The target was the C-terminal domain of a Bacteroidales protein related to the replication initiator DnaA. Its binding site was a largely helical surface, with a hydrophobic centre bordered by arginines and lysines.

Here is the target sequence: MIMINEVSKKTGIPVNDLLGKSRKHEVSCVRQLYYKLLKEKTGFSTAKVAELCSRNHATVLYGIRKVNDMLQIGDKYAVRMWNKIKDLEA

And here is the starting binder, a nanobody: QVQLQESGGGLVQAGGSLRLSCAASGNTDNIEIMGWYRQAPGKERELVASILSPRYIYYADSVKGRFTISRDNAKNTVYLQMNSLKPEDTAVYYCAAALKDSLAGDDSDEESYAYWGQGTQVTVSS

Modelled complex:
């Protein structure tokens, strides 16, 4: 999985949780930030990101919108986690 | 409950245009994402385009630049403007809607689209 080990290391969220079904806010937030990171760093479509992550396309599209909204309003956790991963390279 | 009704399909020559419409009725306030899928004979259904909002739109590579999805929230209607049609675009086109409650659940649910239209045939002759 592209960059997933680096995301896990920098955020403290285990890879199994990033790929899993946990609905804990901190896990879901980082998982959705990972979708954003993939899309921005690879140029992949949301459909390709969904395929790579074994997710429904609607889930990925919604997740990217949700974290973009959280970043825009300055959500402290989302901003902190994004700042840890935003400069990773594919 | 949400009901989706497609319209605008038909027969058109290659290079022509069609505009599909999908009107949603019923309890529409929970609709978060609307989209278009298509299924050609003997092929699996594929996502063509989807829209959450004007800033969050997806197009399949095969239609990018030729098709435009838009949404009129006042009419609870999604449109697919299909230009420069090719015989390969021949398929039954299905409207689909994903609800906020479904998207707020588990990420792994492949059935996030809870409602589907009956489909409208698009046939592009060479």
């Amino acid at each position: 999985m592209i960059m997933i080990n680096e995301v896990s290391k920098k955020t403290g969220i285990p890879v199994n949780d990033l790929l899993g079904k946990s609905r804990k806010h901190e896990v879901s937030c980082v998982r959705q930030l990972y979708y954003k990171l993939l899309k921005e760093k690879t140029g992949f479509s949301t459909a390709k990101v969904a395929e790579l992550c074994s997710r429904n396309h609607a889930t990925v599209l919604y997740g990217i919108r949700k974290v973009n909204d959280m970043l825009q309003i300055g959500d402290k956790y989302a901003v902190r986690m994004w700042n840890k991963i935003k400069d990773l390279e594919a | 409950q949400v009901q989706l009704q497609e319209s605008g399909g038909g027969l058109v020559q290659a290079g022509g245009s069609l505009r599909l419409s999908c009107a949603a009725s019923g309890n529409t306030d929970n609709i978060e994402i609307m989209g278009w899928y298509r299924q050609a004979p003997g092929k699996e259904r594929e996502l063509v385009a989807s829209i959450l909002s004007p800033r969050y739109i997806y197009y399949a590579d095969s239609v990018k630049g030729r098709f435009t999805i838009s949404r009129d929230n006042a009419k609870n209607t999604v449109y697919l403007q299909m230009n420069s049609l090719k015989p390969e675009d021949t398929a039954v086109y299905y409207c689909a809607a994903a609800l906020k409650d479904s998207l707020a659940g588990d990420d792994s649910d492949e059935e996030s689209y809870a409602y589907w239209g009956q489909g409208t045939q698009v046939t592009v002759s060479s």

All the structures and outcomes we'll discuss were computed, and none was measured. Numbering runs sequentially along each chain, not by an antibody scheme.

At the outset, the binder's Ile33, Leu52 and Leu103 together covered the target's Ala58, Leu61 and Tyr62, with Glu32, Tyr56 and Tyr58 alongside. Each design mutated the best binder so far, which we'll call the template.

## Design 1

Tyr56→Arg, in CDR2, was predicted to be severely damaging. The tyrosine had rested against the target's Ile64 and Arg65 and hydrogen-bonded to Asn68. The mutant could not be placed reliably, perhaps because it traded that ring for a positive charge beside Arg65.

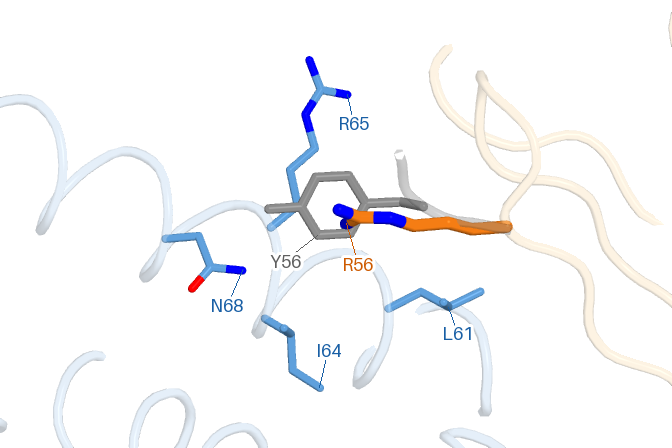
Tyr56→Arg near target Ile64, Arg65 and Asn68, with the old side chain gray, the new one orange and target residues blue. Dashes in these pictures mark polar contacts in a single prediction; the text counts only contacts that most of the models share.

## Design 2

In CDR1, Glu32→Gly was expected to reduce affinity sharply. Glutamate had leaned on the target's Tyr62 and formed a salt bridge with Arg65. Glycine has no side chain for either job, which may explain why no dependable complex emerged.

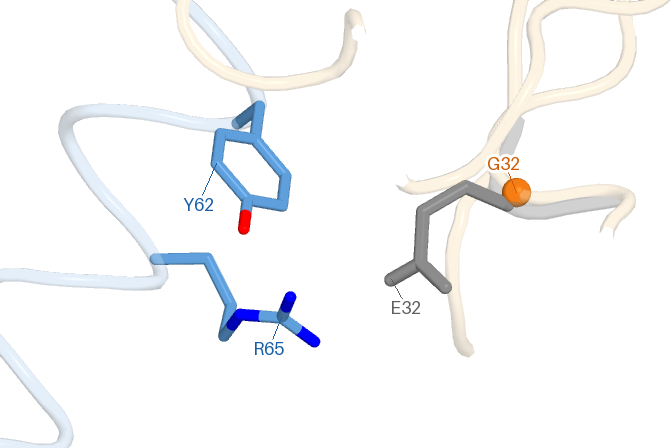
Glu32→Gly overlaid on the template's pose, beside target Tyr62 and Arg65.

## Design 3

Tyr58→Thr was inferior by the score. This CDR2 tyrosine had spanned the target's Ser45, Ala47 and His57. Threonine kept a hydroxyl but probably lacked the reach, although its placement was uncertain.

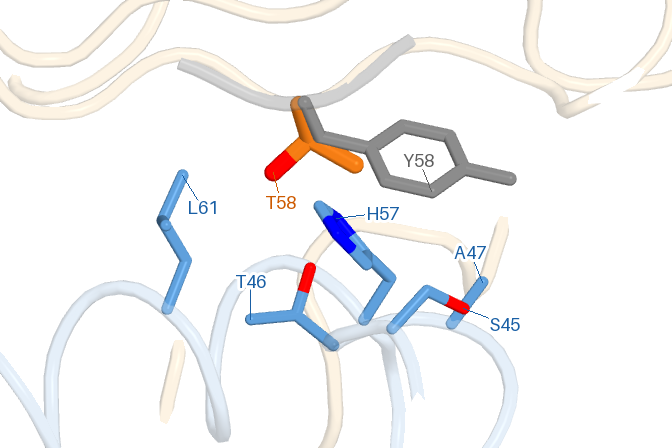
Tyr58→Thr overlaid on the template's pose, near target Ser45, Ala47 and His57.

## Design 4

Together, Ile33→Leu in CDR1 and Ser112→His in CDR3 were predicted to diminish binding greatly. Isoleucine had fitted against the target's Ala58 and Leu61, while serine only grazed Asn56, Ala58 and Thr59. Altered branching or added bulk could have been responsible, but there was no trustworthy structure to inspect.

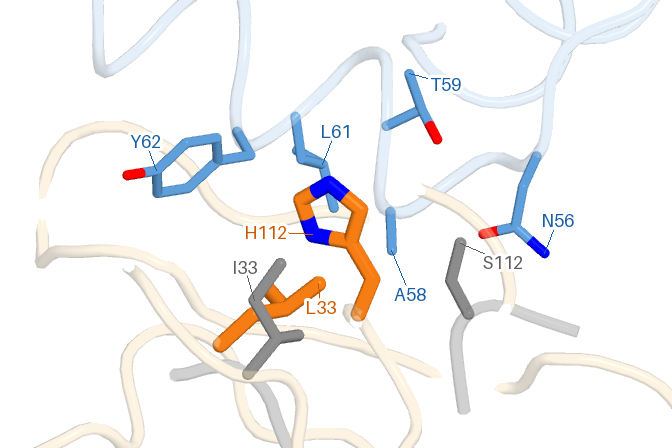
Ile33→Leu and Ser112→His with target Asn56, Ala58, Thr59 and Leu61.

## Design 5

With Ile33→Val and, in CDR3, Leu103→Thr, the nanobody was predicted to bind far more weakly. Both original residues had touched the target's Ala58, with isoleucine also reaching Leu61 and leucine Tyr62. Smaller side chains plausibly left this patch poorly covered, though the complex was unresolved.

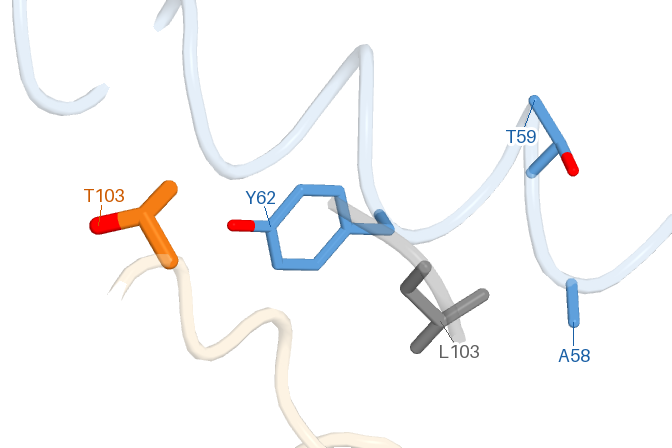
Leu103→Thr overlaid on the template's pose, near target Ala58 and Tyr62.

## Design 6

Tyr56→Gln was far inferior by the score and gave no convincing complex. Glutamine can form hydrogen bonds, so polarity alone seemed unable to replace a ring lying across the target's Ile64 and Arg65.

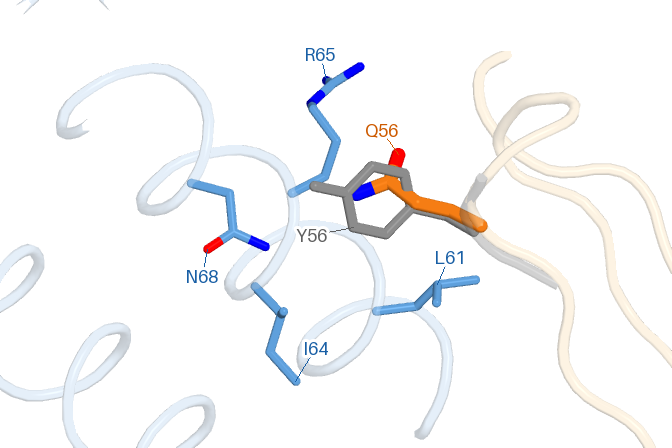
Tyr56→Gln overlaid on the template's pose, beside target Ile64, Arg65 and Asn68.

## Design 7

Pairing Tyr56→Ile with Leu103→Tyr was predicted to be highly damaging. Isoleucine had no hydroxyl for the target's Asn68, and the new tyrosine may have crowded its Ala58 and Tyr62. The arrangement was uncertain, and we cannot divide the blame.

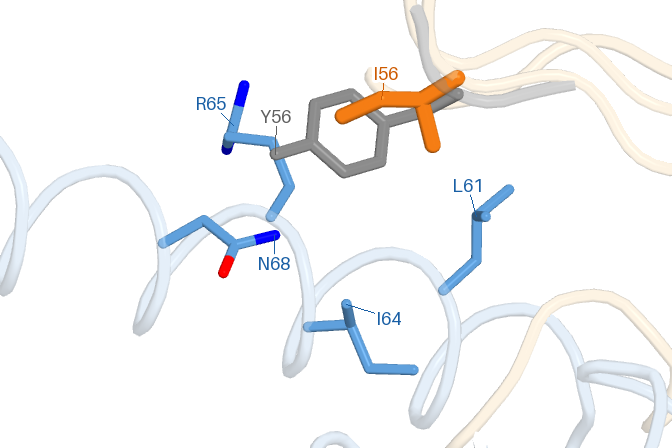
Tyr56→Ile overlaid on the template's pose, near target Ile64, Arg65 and Asn68.

## Design 8

Two CDR2 mutations, Leu52→Tyr and Tyr56→Asp, were expected to reduce affinity. Leucine had nestled among the target's Leu61, Tyr62 and Arg65. Extra bulk there, or losing the ring at binder position 56, might explain the result, but the new contacts could not be established.

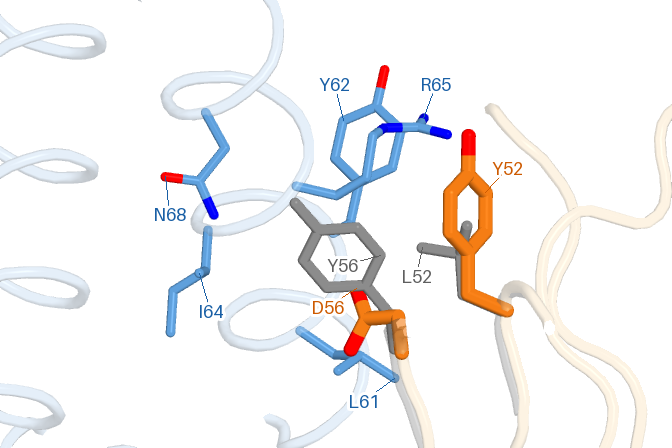
Leu52→Tyr and Tyr56→Asp overlaid on the template's pose, with target Leu61, Tyr62 and Arg65.

## Design 9

Ala104→Asp, in CDR3, was predicted to boost binding. Alanine had made no lasting contact. Aspartate lay against the target's Tyr62, hydrogen-bonded to it and formed a salt bridge with Lys66. An idle position had apparently found a match on the basic rim, and this design became the template.

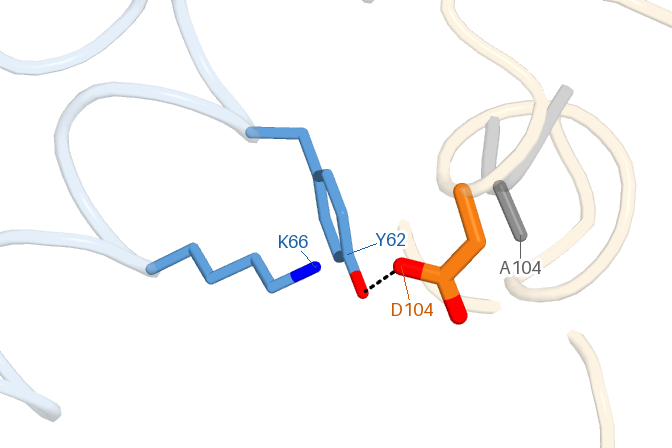
Ala104→Asp beside target Tyr62 and Lys66.

## Design 10

On that template, Tyr58→Asn was predicted to diminish binding steeply, leaving the binder's placement in doubt. Like threonine, asparagine was probably too small to cover the target's Ser45, Ala47 and His57.

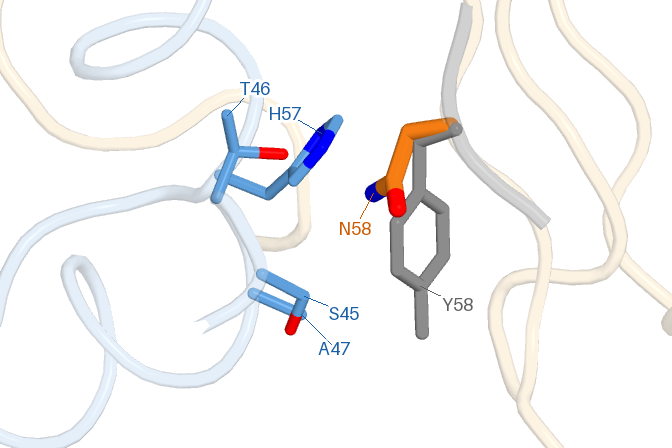
Tyr58→Asn overlaid on the template's pose, near target Ser45, Ala47 and His57.

## Design 11

Ser108→Thr, in CDR3, was predicted to be tolerated, with essentially no change. Serine had hydrogen-bonded to the backbone of the target's Ser54 and contacted Arg55, whereas threonine merely brushed Lys21. A new contact between binder Ser112 and target Asn56 may have compensated. The template kept Ser108.

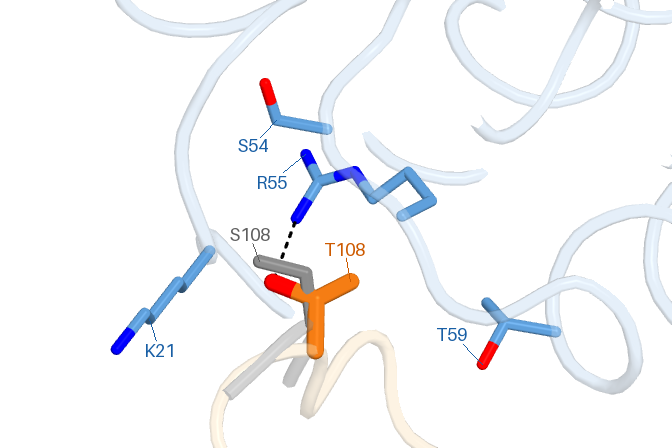
Ser108→Thr with target Lys21, Ser54 and Arg55.

## Design 12

The combination of Tyr56→Trp and Tyr58→Gln was far inferior by the score. It replaced both tyrosines, one facing the target's Ile64 and Arg65, the other Ser45, Ala47 and His57. No reliable structure resulted, and tryptophan's own effect remained unknown.

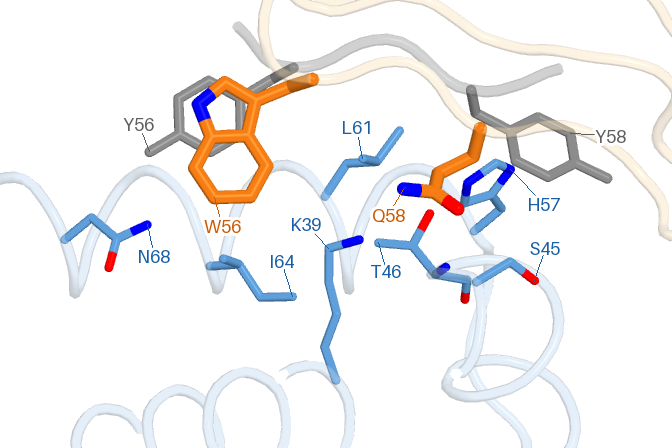
Tyr56→Trp and Tyr58→Gln with target Ser45, His57, Ile64 and Asn68.

## Design 13

Tyr56→His was expected to reduce affinity greatly, and its geometry was unsettled. Histidine kept an aromatic ring, but was perhaps too short to cover the target's Ile64 and Arg65 while reaching Asn68.

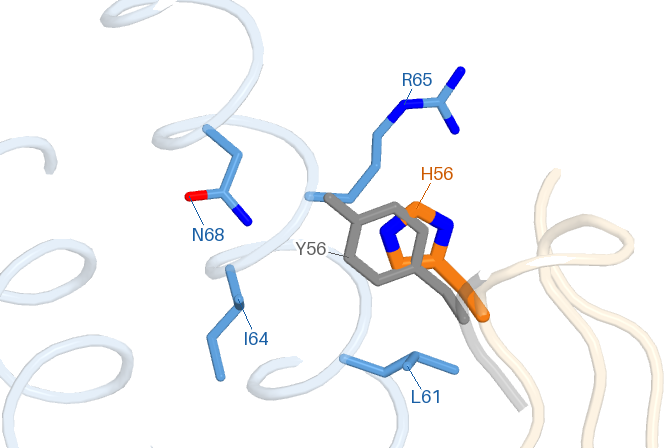
Tyr56→His near target Ile64, Arg65 and Asn68.

## Design 14

With Ala98→Tyr and Ser108→Pro, both in CDR3, the nanobody was predicted to bind much more tightly. Where alanine had lacked a steady partner, tyrosine met the target's Ala58. Proline gave up serine's hydrogen bond to target Ser54 but lay against Lys21 and Arg55.

Elsewhere, binder Ile33 reached target Tyr62 and binder Ser50 hydrogen-bonded to target His57, while binder Tyr113 left target Ala58. Filling a gap and stiffening the loop could both have helped, though neither mutation was tested alone. Both entered the template.

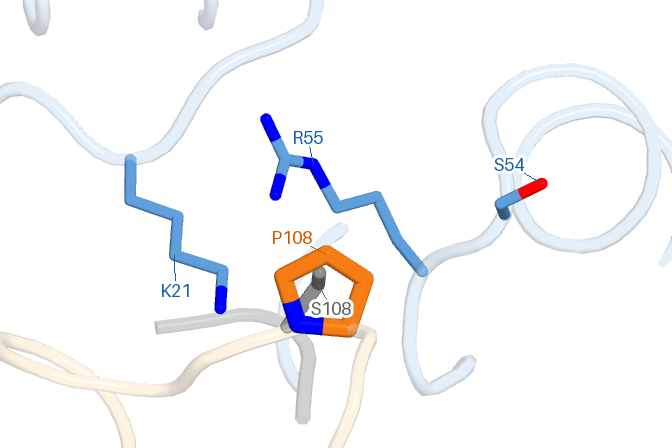
Ser108→Pro with target Lys21, Ser54 and Arg55.

## Design 15

Leu103→Ile with Asp109→Tyr, in CDR3, was predicted to be damaging. Isoleucine still touched the target's Ala58 and Tyr62, but tyrosine only skimmed Lys21, where aspartate had made a salt bridge. Binder Asp104 also lost its hydrogen bond to target Tyr62, and binder Pro108 its contact with target Arg55. Any of these losses could have mattered.

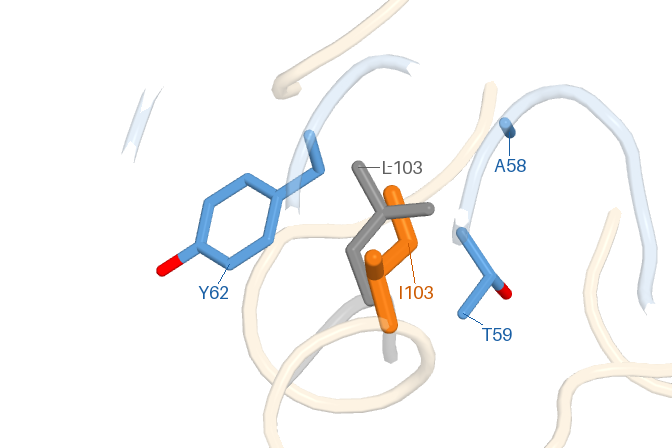
Leu103→Ile beside target Ala58, Thr59 and Tyr62.

## Design 16

Tyr56→Ser was predicted to diminish binding drastically. In this template, tyrosine covered the target's Leu61, Ile64 and Arg65 and hydrogen-bonded to Asn68. Serine scarcely reached Leu61 and Arg65, and a new contact between binder Tyr98 and target Asn56 apparently could not make up the difference.

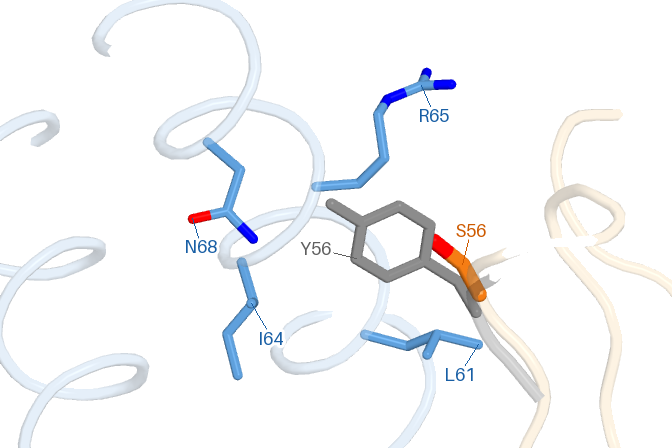
Tyr56→Ser with target Leu61, Ile64, Arg65 and Asn68.

## Design 17

By the score, Leu103→Arg was far inferior. Leucine's fit against the target's Ala58 and Tyr62 gave way to a positive charge near Arg23, and the binder shifted. Its Glu32 and Ile33 came off target Tyr62, and its Asp104 lost the hydrogen bond there. New salt bridges from binder Asp101 and Asp107, to target Arg23 and Arg31 respectively, seemed a poor exchange.

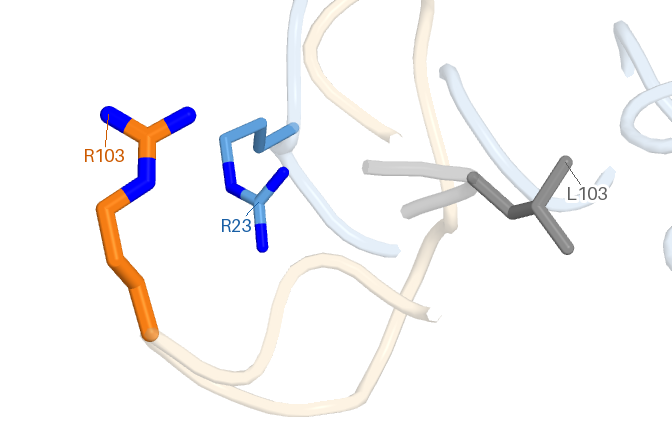
Leu103→Arg near target Arg23, with the old binder overlaid on the new pose.

## Design 18

Tyr56→Arg, now joined by Ser112→Ile, was predicted to be severely damaging, with no credible complex. Serine had made no stable contact in this template. Given the earlier arginine result, losing tyrosine's hold on the target's Leu61, Ile64, Arg65 and Asn68 was the likelier cause.

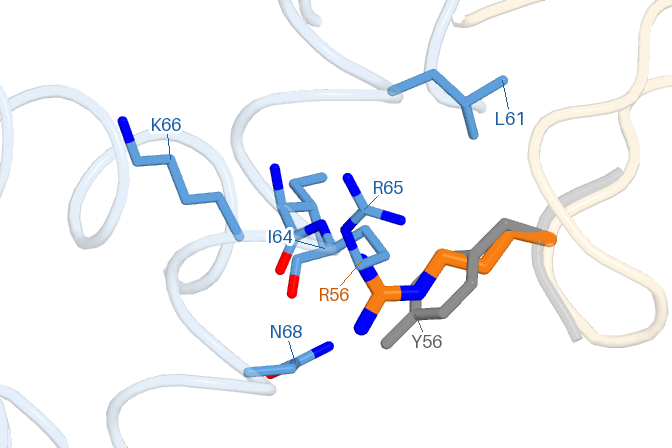
Tyr56→Arg overlaid on the template's pose, near target Leu61, Ile64, Arg65 and Asn68.

## Design 19

Gly105→Leu, in CDR3, was expected to enhance affinity. Glycine's backbone had hydrogen-bonded to the target's Arg23, which leucine hardly touched. Next door, however, binder Asp106 gained a backbone hydrogen bond and a salt bridge to target Arg55. The benefit therefore probably came from reshaping the loop, and the mutation was kept.

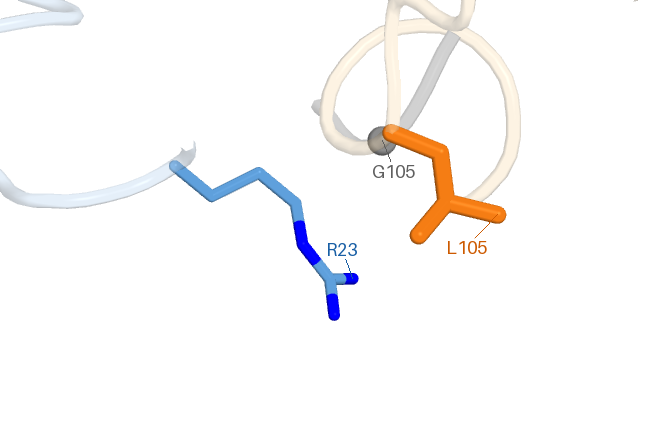
Gly105→Leu beside target Arg23.

## What the target wanted

Design 19 was the best overall, carrying Ala98→Tyr, Ala104→Asp, Gly105→Leu and Ser108→Pro. It was far superior to the start by the score, with a confidently predicted interface.

Here is its sequence: QVQLQESGGGLVQAGGSLRLSCAASGNTDNIEIMGWYRQAPGKERELVASILSPRYIYYADSVKGRFTISRDNAKNTVYLQMNSLKPEDTAVYYCAAYLKDSLDLDDPDEESYAYWGQGTQVTVSS

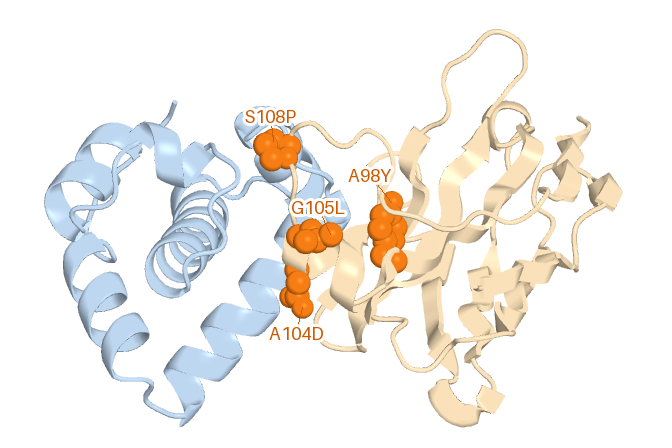
The final complex, with the target pale blue, the binder pale orange and the mutated side chains as orange spheres.

So what did the predictions favor? At the centre, they favored close hydrophobic coverage of the target's Ala58, Leu61 and Tyr62 by binder Ile33, Leu52, Tyr98 and Leu103. Beside these, binder Tyr56 offered a broad ring with a hydroxyl reaching target Asn68, binder Tyr58 covered target Ser45 and Ala47, and binder Ser50 hydrogen-bonded to target His57.

Around the basic rim, they favored acidic side chains: binder Glu32 for target Arg65, Asp104 for Lys66, Asp106 for Arg55, and Asp107 and Asp109 for Lys21. Every gain came from mutating CDR3, where Leu105 and Pro108 may have helped position those charges.

The predictions argued against replacing the binder's Tyr56 or Tyr58, stripping the side chain from Glu32, or putting a positive charge at position 103. They favored keeping the existing core and building new contacts around it.